How can a protein grip a surface that mixes greasy side chains, charged ones and the backbone of a β-strand? Burying the first is favorable, but covering the others means replacing the water they lose. The target is a ParE-like toxin from a bacterial type II ParDE toxin-antitoxin system, and the binder is a nanobody. Every structure and binding effect here is computed, not measured.

Target: MSRRLLFLPDARREFLSAVALYEEARPGLGAEFARAVEQAAGRALAFPRSGEPSVADTRCVGVAGFPFSLSYRSQGDGALLVLAVARPSRWNYWGGVTRRG

Starting nanobody: QVQLVESGGGLVQAGGSLRLSCAVSGRTFSSYAMGWFRQAPGKEREFVAGINGGGYIVYVADSAKGRFTISRDNAKNSVYLQMDSLKPEDTALYYCAALKSPSIILIDRRDAYNYWGQGTQVTVSS

Predicted starting complex, target first:
């Protein structure tokens, strides 16, 4: 019954790059970003269909307080795969997300 | 101030399964992210899988993806590694480790972990 959210390697790389970016901007801001990402992951797990639908059976959920979204897809066992951690206006979700997973 | 004890290792044939357990003592288990690492003879200790403090975000090394599943039970202060489709290359001493942060930021960084168990041996025969 407990669902889990698995970060794929590309999504983890994007996540860590954003953490580093925010930490360079201000000490502690990277940790704030990481917490917001975890909260967004929690919302996606609690309400998987509340994310905005996109291509290839993916959905997006925003990272509160930051210009980032998590792109995710359901697996058949109730787990969610995080395919990308990216800014929605920087786009190429289609090309990158369809190759992931 | 935090003690970790692994169990569940043993000898298994290739293609088989094992479930490792890690009992964690001490306060505030949910404030630690947890990881499983392994060390084969003559090799460096490498990351296998990790899980955040809340138990719902995981990251798994490429060599174990699709075969190994990490989970945790915060009520029992325990972490698990379910290992399926085992290969001889998985033969190693498996360590449970605790990171003083519930976040996954450093989950795969061996040198960031604060507490380590003694390890449990997994041997996969061909």
């Amino acid at each position: 019954m407990s669902r889990r959210l698995l970060f794929l390697p590309d999504a983890r790389r994007e996540f860590l790059s954003a953490v580093a970016l925010y930490e360079e901007a201000r000490p502690g801001l990277g940790a704030e970003f990481a917490r917001a990402v975890e909260q967004a992951a929690g919302r996606a797990l609690a309400f998987p269909r509340s994310g905005e639908p996109s291509v290839a059976d993916t959905r997006c959920v925003g990272v509160a307080g930051f210009p980032f979204s998590l792109s995710y897809r359901s697996q058949g066992d109730g787990a969610l795969l995080v395919l990308a951690v990216a800014r929605p206006s920087r786009w190429n979700y289609w090309g990158g997300v369809t190759r992931r997973g | 101030q935090v003690q970790l004890v692994e169990s569940g290792g043993g000898l298994v044939q290739a293609g088989g399964s094992l479930r490792l357990s890690c009992a964690v003592s001490g306060r505030t288990f949910s404030s630690y992210a947890m990881g499983w690492f392994r060390q084969a003879p003559g090799k460096e200790r490498e990351f296998v899988a990790g899980i955040n403090g809340g138990g719902y975000i995981v990251y798994v090394a490429d060599s174990a993806k699709g075969r190994f599943t990490i989970s945790r039970d915060n009520a029992k202060n325990s972490v698990y590694l379910q290992m399926d489709s085992l290969k001889p290359e998985d033969t190693a001493l498996y360590y449970c480790a605790a990171l003083k942060s519930p976040s996954i930021i450093l989950i795969d960084r061996r040198d960031a972990y604060n507490y380590w168990g003694q390890g449990t041996q997994v041997t996969v025969s061909s």

Numbering is sequential along each chain, with no antibody scheme. Each mutant is built on and compared with the incumbent, the best design so far, beginning with this nanobody.

Q: What does Y56H+I107Y do?

A: Predicted affinity decreases sharply, and no reliable pose emerges. In the incumbent, CDR2's Tyr56 hydrogen-bonds to the backbones of target Leu5 and Glu38 and rests on Ala41, Gly42 and Leu45. CDR3's Ile107 only grazes target Arg12. Histidine may cover the patch poorly, or the new tyrosine may crowd its loop.

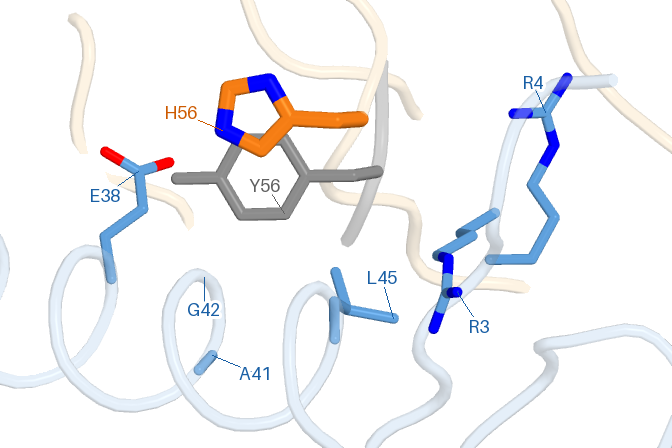
Y56H near target Glu38, Ala41 and Leu45, with the old side chain gray, the new one orange and target residues blue. Throughout, dashed lines are the polar contacts of just the one model drawn; the text follows the consensus of the predictions, so the two can differ.

Q: How does I104E+L106Y fare?

A: There is a large decrease in predicted affinity, with no dependable pose. Binder Ile104 lies against target Phe7 and Phe15, while Leu106 hardly reaches Arg12. Burying a carboxylate against two aromatic rings is the likelier cost.

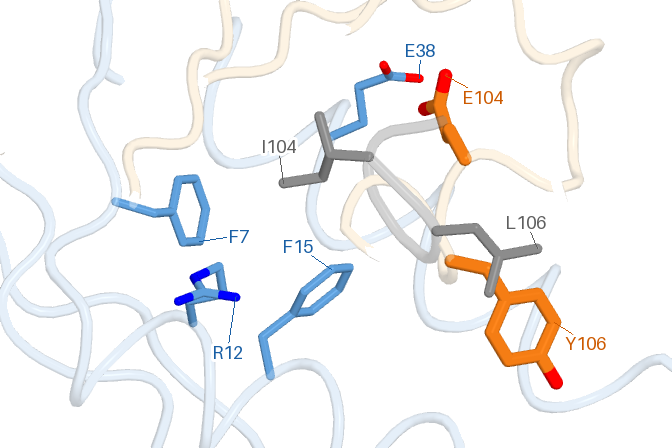
I104E+L106Y beside target Phe7, Arg12 and Phe15.

Q: What about Y56E+D108R?

A: Predicted affinity decreases steeply, and the binder's placement becomes uncertain. Binder Asp108 forms a salt bridge with target Arg12, which arginine would turn into repulsion. The mutant also loses Tyr56's ring, so the causes cannot be separated.

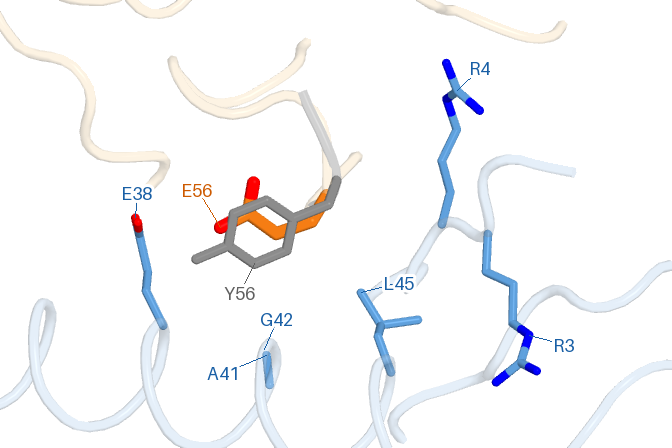
Y56E laid onto the incumbent's pose, near target Glu38 and Leu45.

Q: And I104L+L106N?

A: Predicted affinity is essentially unchanged, so the incumbent stays. Binder Leu104 keeps target Phe15 and the backbone hydrogen bond to Arg12 but loses Phe7, while binder Tyr56 gains contact with target Glu38. Asn106 is as peripheral as leucine was. Position 104 seems to tolerate a similar hydrophobe.

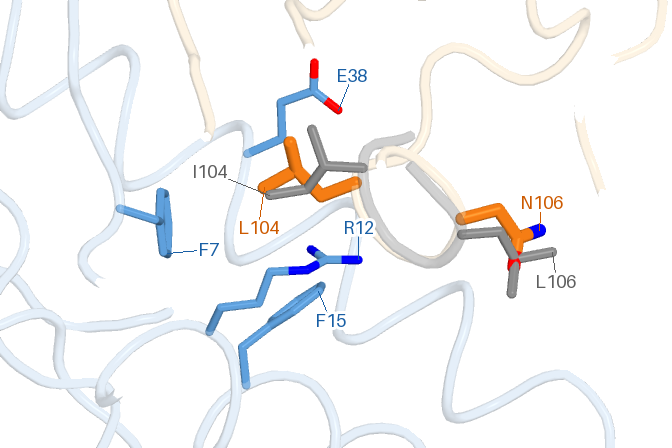
I104L+L106N beside target Phe7, Arg12 and Phe15.

Q: What follows from G55S+D108F?

A: Predicted affinity decreases greatly, and no trustworthy pose remains. Phenylalanine cannot replace binder Asp108's salt bridge to target Arg12. Binder Gly55 has no stable contact, though serine could restrict the backbone there.

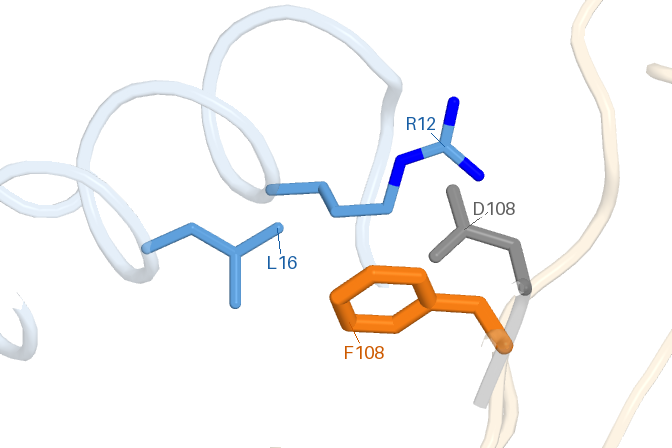
D108F near target Arg12 and Leu16.

Q: How does I57H+I105Y compare?

A: The mutant shows a large decrease in predicted affinity and no settled pose. Binder Ile57 fits among target Phe7, Glu38 and Ala41, and Ile105 against Phe15, Val19 and Ala34. Flat, partly polar rings may fit poorly where these branched side chains sit.

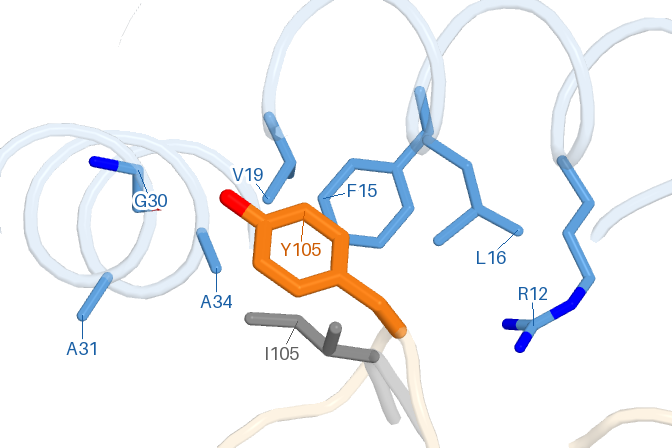
I105Y laid onto the incumbent's pose, near target Phe15, Val19 and Ala34.

Q: What happens with V58L+I107L?

A: Predicted affinity increases, making this the incumbent. Like valine, binder Leu58 pairs its backbone with target Leu5 and Phe7 and touches Leu6, but it also reaches Arg4. Binder Ile104 gains contact with target Glu38, while Leu107 still only brushes Arg12. The longer side chain at 58 plausibly helps, though neither mutation is tested alone.

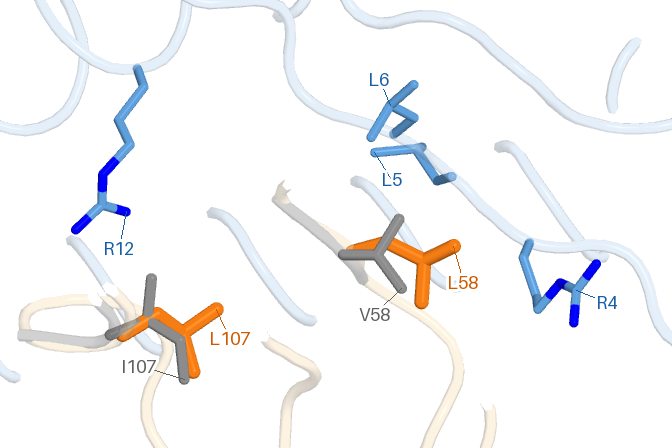
V58L+I107L with target Arg4, Leu5, Leu6 and Arg12.

Q: What is the effect of Y59P+S103E?

A: Predicted affinity decreases sharply, without a credible pose. Proline removes binder Tyr59's ring from target Phe7 and Arg12 and may distort the paired strand. Replacing binder Ser103 with glutamate also puts a negative charge near target Glu38.

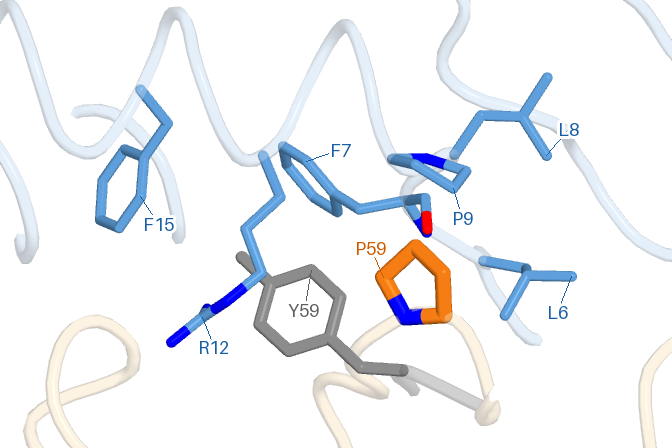
Y59P laid onto the incumbent's pose, near target Phe7, Pro9 and Arg12.

Q: Where does G55D+L106Q lead?

A: To a large decrease in predicted affinity. Binder Asp55 gains a backbone hydrogen bond to target Arg4, but Gln106 loses leucine's faint contact with Arg12, and Ile104 loses its bond to that residue. These modest changes hardly explain the drop; losing glycine's flexibility might.

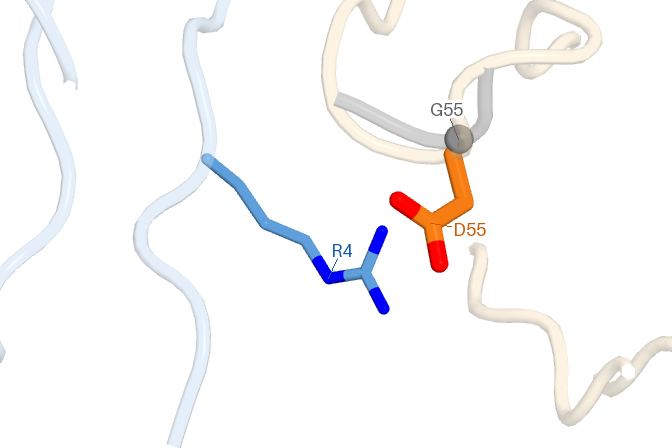
G55D beside target Arg4.

Q: What does S103K+D108S give?

A: Predicted affinity decreases steeply, and the pose is unresolved. Binder Lys103 could in principle pair with target Glu38, but Ser108 gives up the salt bridge to Arg12. Every replacement of Asp108 so far accompanies a large loss, suggesting that its charge matters.

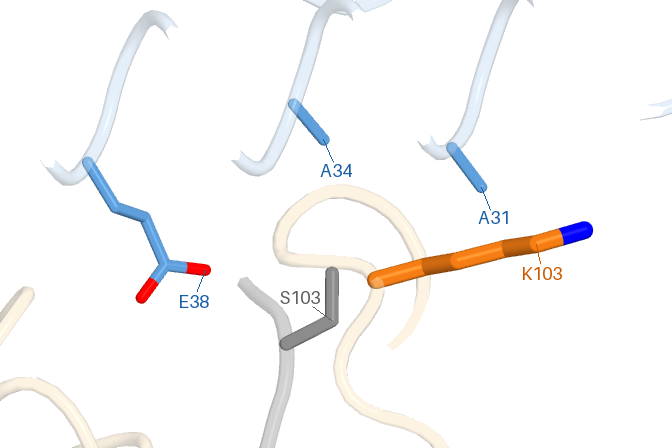
S103K laid onto the incumbent's pose, near target Ala31, Ala34 and Glu38.

Q: How about Y56F+L106N?

A: An increase in predicted affinity makes this the new incumbent. Binder Phe56 keeps the backbone bond to target Leu5 and the contacts with Ala41 and Leu45, but loses the hydroxyl's bond to the Glu38 backbone, which appears dispensable. Asn106 remains marginal at target Arg12. The contacts do not explain the gain.

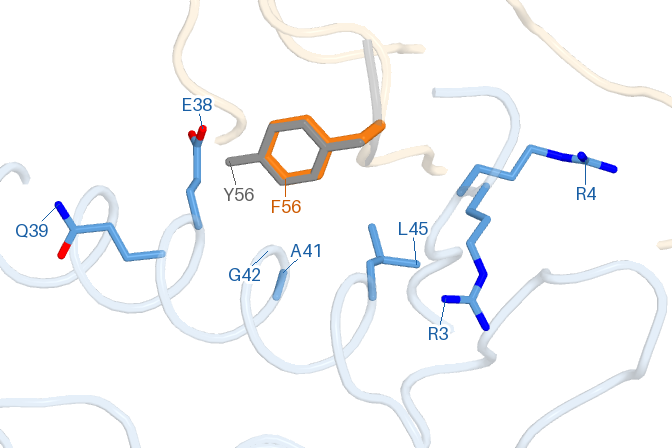
Y56F near target Glu38, Ala41 and Leu45.

Q: What comes of F56K+L107W?

A: Predicted affinity decreases greatly, with no convincing pose. Lysine replaces the binder ring lying on target Ala41 and Leu45 and brings positive charge near Arg3 and Arg4. Tryptophan's bulk at the binder's peripheral position 107 could also be responsible.

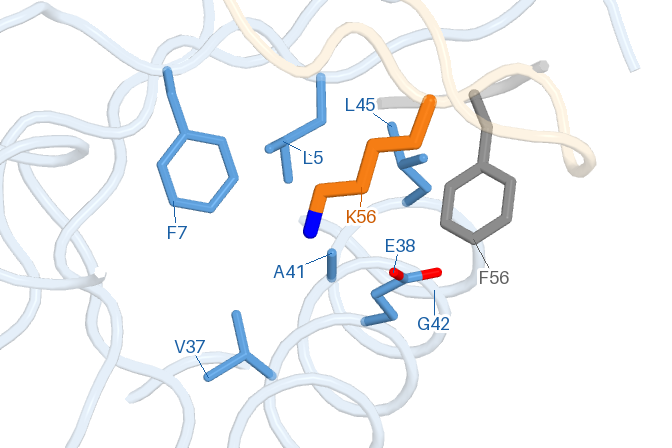
F56K laid onto the incumbent's pose, near target Leu5, Ala41 and Leu45.

Q: How does Y59I+I105M perform?

A: Predicted affinity decreases sharply. Binder Ile59 keeps target Phe7 and Arg12 but loses Pro9. Met105 shifts toward target Gly30 and Ala31, giving up Phe15 and a backbone bond to Arg12. The binder also loses hydrogen bonds from Asn52 and Ile104, and Asp108's packing against target Arg12. New framework contacts, from Val60 to target Pro9 and Arg12 and from Asp62 to Arg13, apparently cannot compensate.

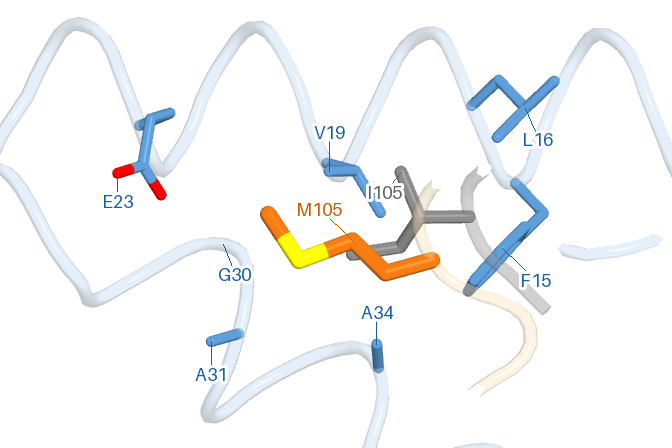
I105M among target Phe15, Val19, Gly30, Ala31 and Ala34.

Q: What results from N52H+L58V?

A: A large decrease in predicted affinity, and no reliable pose. Binder Asn52 hydrogen-bonds to target Glu38, and Leu58 reaches Arg4. Since valine at 58 supports a pose in the starting design, the bulkier histidine is the stronger suspect.

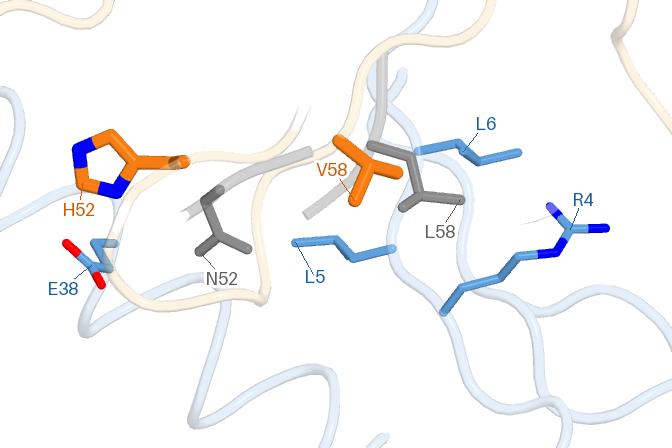
N52H+L58V with target Arg4, Leu6 and Glu38.

Q: What does F56Y+Y59F do?

A: Predicted affinity increases, and the mutant becomes the incumbent. Binder Phe59 keeps target Phe7 and Arg12 and trades Pro9 for Phe15, while Tyr56 keeps Leu5 and Leu45 but leaves Ala41. Framework Phe47 and Val60 now engage target Arg12, and Val60 also meets Pro9. Binder Asn52 loses its bond to target Glu38, and Ile104 loses Phe7 and its Arg12 bond. Dropping the hydroxyl at 59 may let that ring settle into the aromatic patch, though the credit could be shared.

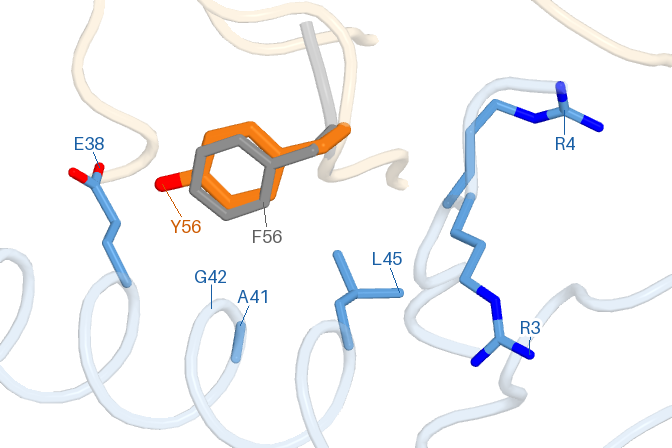
F56Y near target Glu38, Ala41 and Leu45.

Q: And S103F+I105L?

A: Predicted affinity decreases steeply. Binder Phe103 exchanges serine's hydrogen bond to target Glu38 for packing against Arg35 and Glu38. Leu105 keeps target Val19 and Ala31 but loses Ala34, and binder Asp108 stops packing against target Arg12. Either the lost bond or the altered branching could unsettle CDR3.

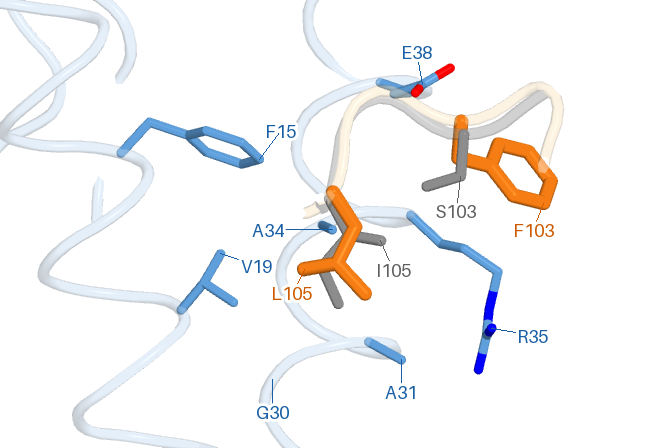
S103F+I105L with target Val19, Ala34, Arg35 and Glu38.

Q: How does Y56D+S103F turn out?

A: Predicted affinity holds about level, and the incumbent stays. Binder Asp56 retains the backbone bond to target Leu5 and the contact with Leu45, so a ring is not essential there. Phe103 again lies against target Arg35 and Glu38, while binder Ile104 regains target Phe7 and Ile105 loses Val19. This points to I105L as the previous mutant's problem, unless Asp56 offsets a cost of Phe103.

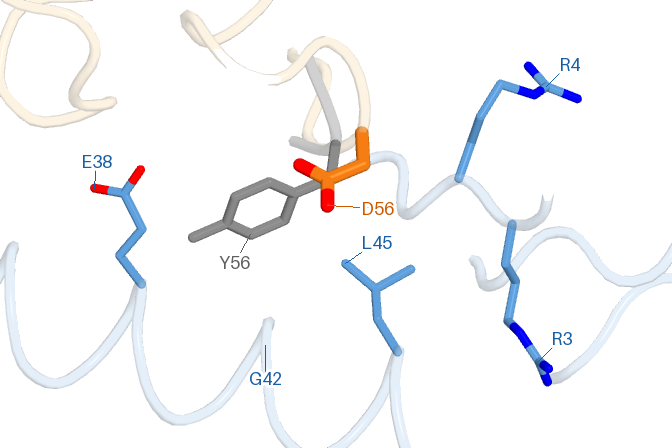
Y56D near target Arg3, Arg4 and Leu45.

Q: What happens with Y56E+I57D?

A: Predicted affinity decreases greatly, leaving no dependable pose. Aspartate would put charge where binder Ile57 meets target Phe7 and Ala41, right beside the acidic Glu38. Because position 56 can accept an acid, I57D is the likelier cause, although glutamate may behave differently from aspartate.

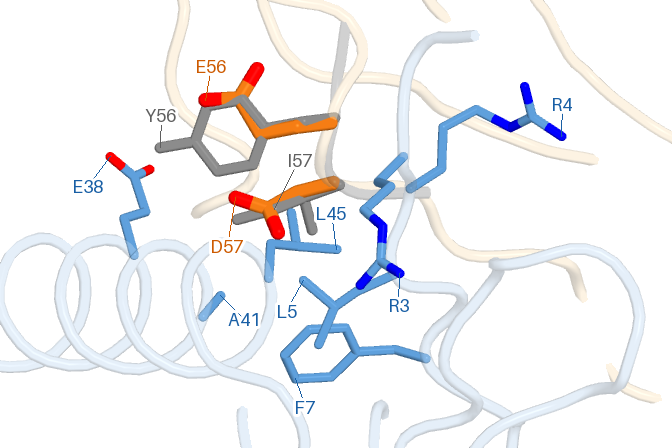
Y56E+I57D laid onto the incumbent's pose, near target Phe7, Glu38, Ala41 and Leu45.

Q: What is the effect of G55A+L58K?

A: There is a large decrease in predicted affinity. Binder Lys58 keeps leucine's contacts, and Ala55 adds a backbone bond to target Arg4. However, binder Phe47, Ser103 and Asp108 lose their respective contacts with target Arg12, Glu38 and Leu16. Lysine may repel target Arg4, or the loop may need glycine at 55.

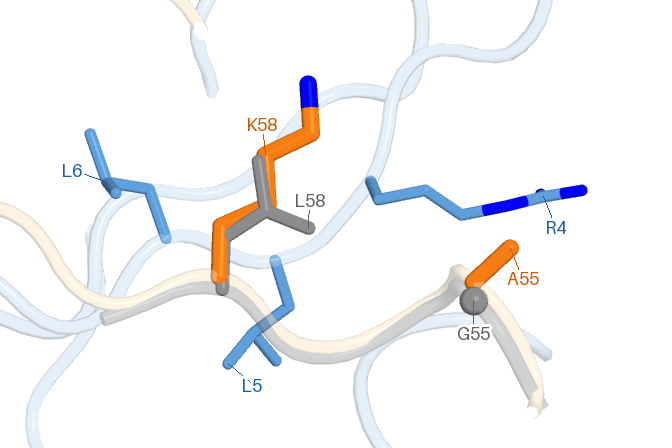
G55A+L58K beside target Arg4, Leu5 and Leu6.

The best design overall carries V58L+Y59F+L106N+I107L, with Tyr56 restored. Its predicted affinity is far above that of the starting nanobody, and its interface is modelled with confidence.

Final nanobody: QVQLVESGGGLVQAGGSLRLSCAVSGRTFSSYAMGWFRQAPGKEREFVAGINGGGYILFVADSAKGRFTISRDNAKNSVYLQMDSLKPEDTALYYCAALKSPSIINLDRRDAYNYWGQGTQVTVSS

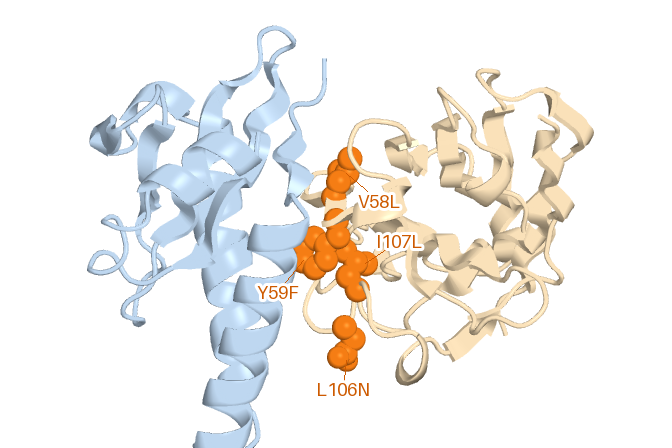
The whole final complex, with the target pale blue, the binder pale orange and side chains that differ from the start as orange spheres.

For this target, the predictions favor backbone pairing from binder positions 56 and 58 to target Leu5 and Phe7, backed by nonpolar side chains: isoleucine at 57, leucine at 58 and phenylalanine at 59. In CDR3, they favor isoleucine or leucine at 104 against target Phe15, isoleucine at 105 against Val19, Ala31 and Ala34, and aspartate at 108 opposite Arg12. Framework residues Phe47, Val60, Asp62 and Lys65 extend the interface around target Pro9 and Arg12. Position 56 accepts tyrosine, phenylalanine and, in one setting, aspartate, while 106 accepts asparagine.

Because the mutations come in pairs, the warnings are inferences. The predictions argue against replacing binder Gly55, Ile105 or Asp108, putting charge at 57, 58 or 104, placing histidine at 52 or proline at 59, and adding large rings at 106 or 107.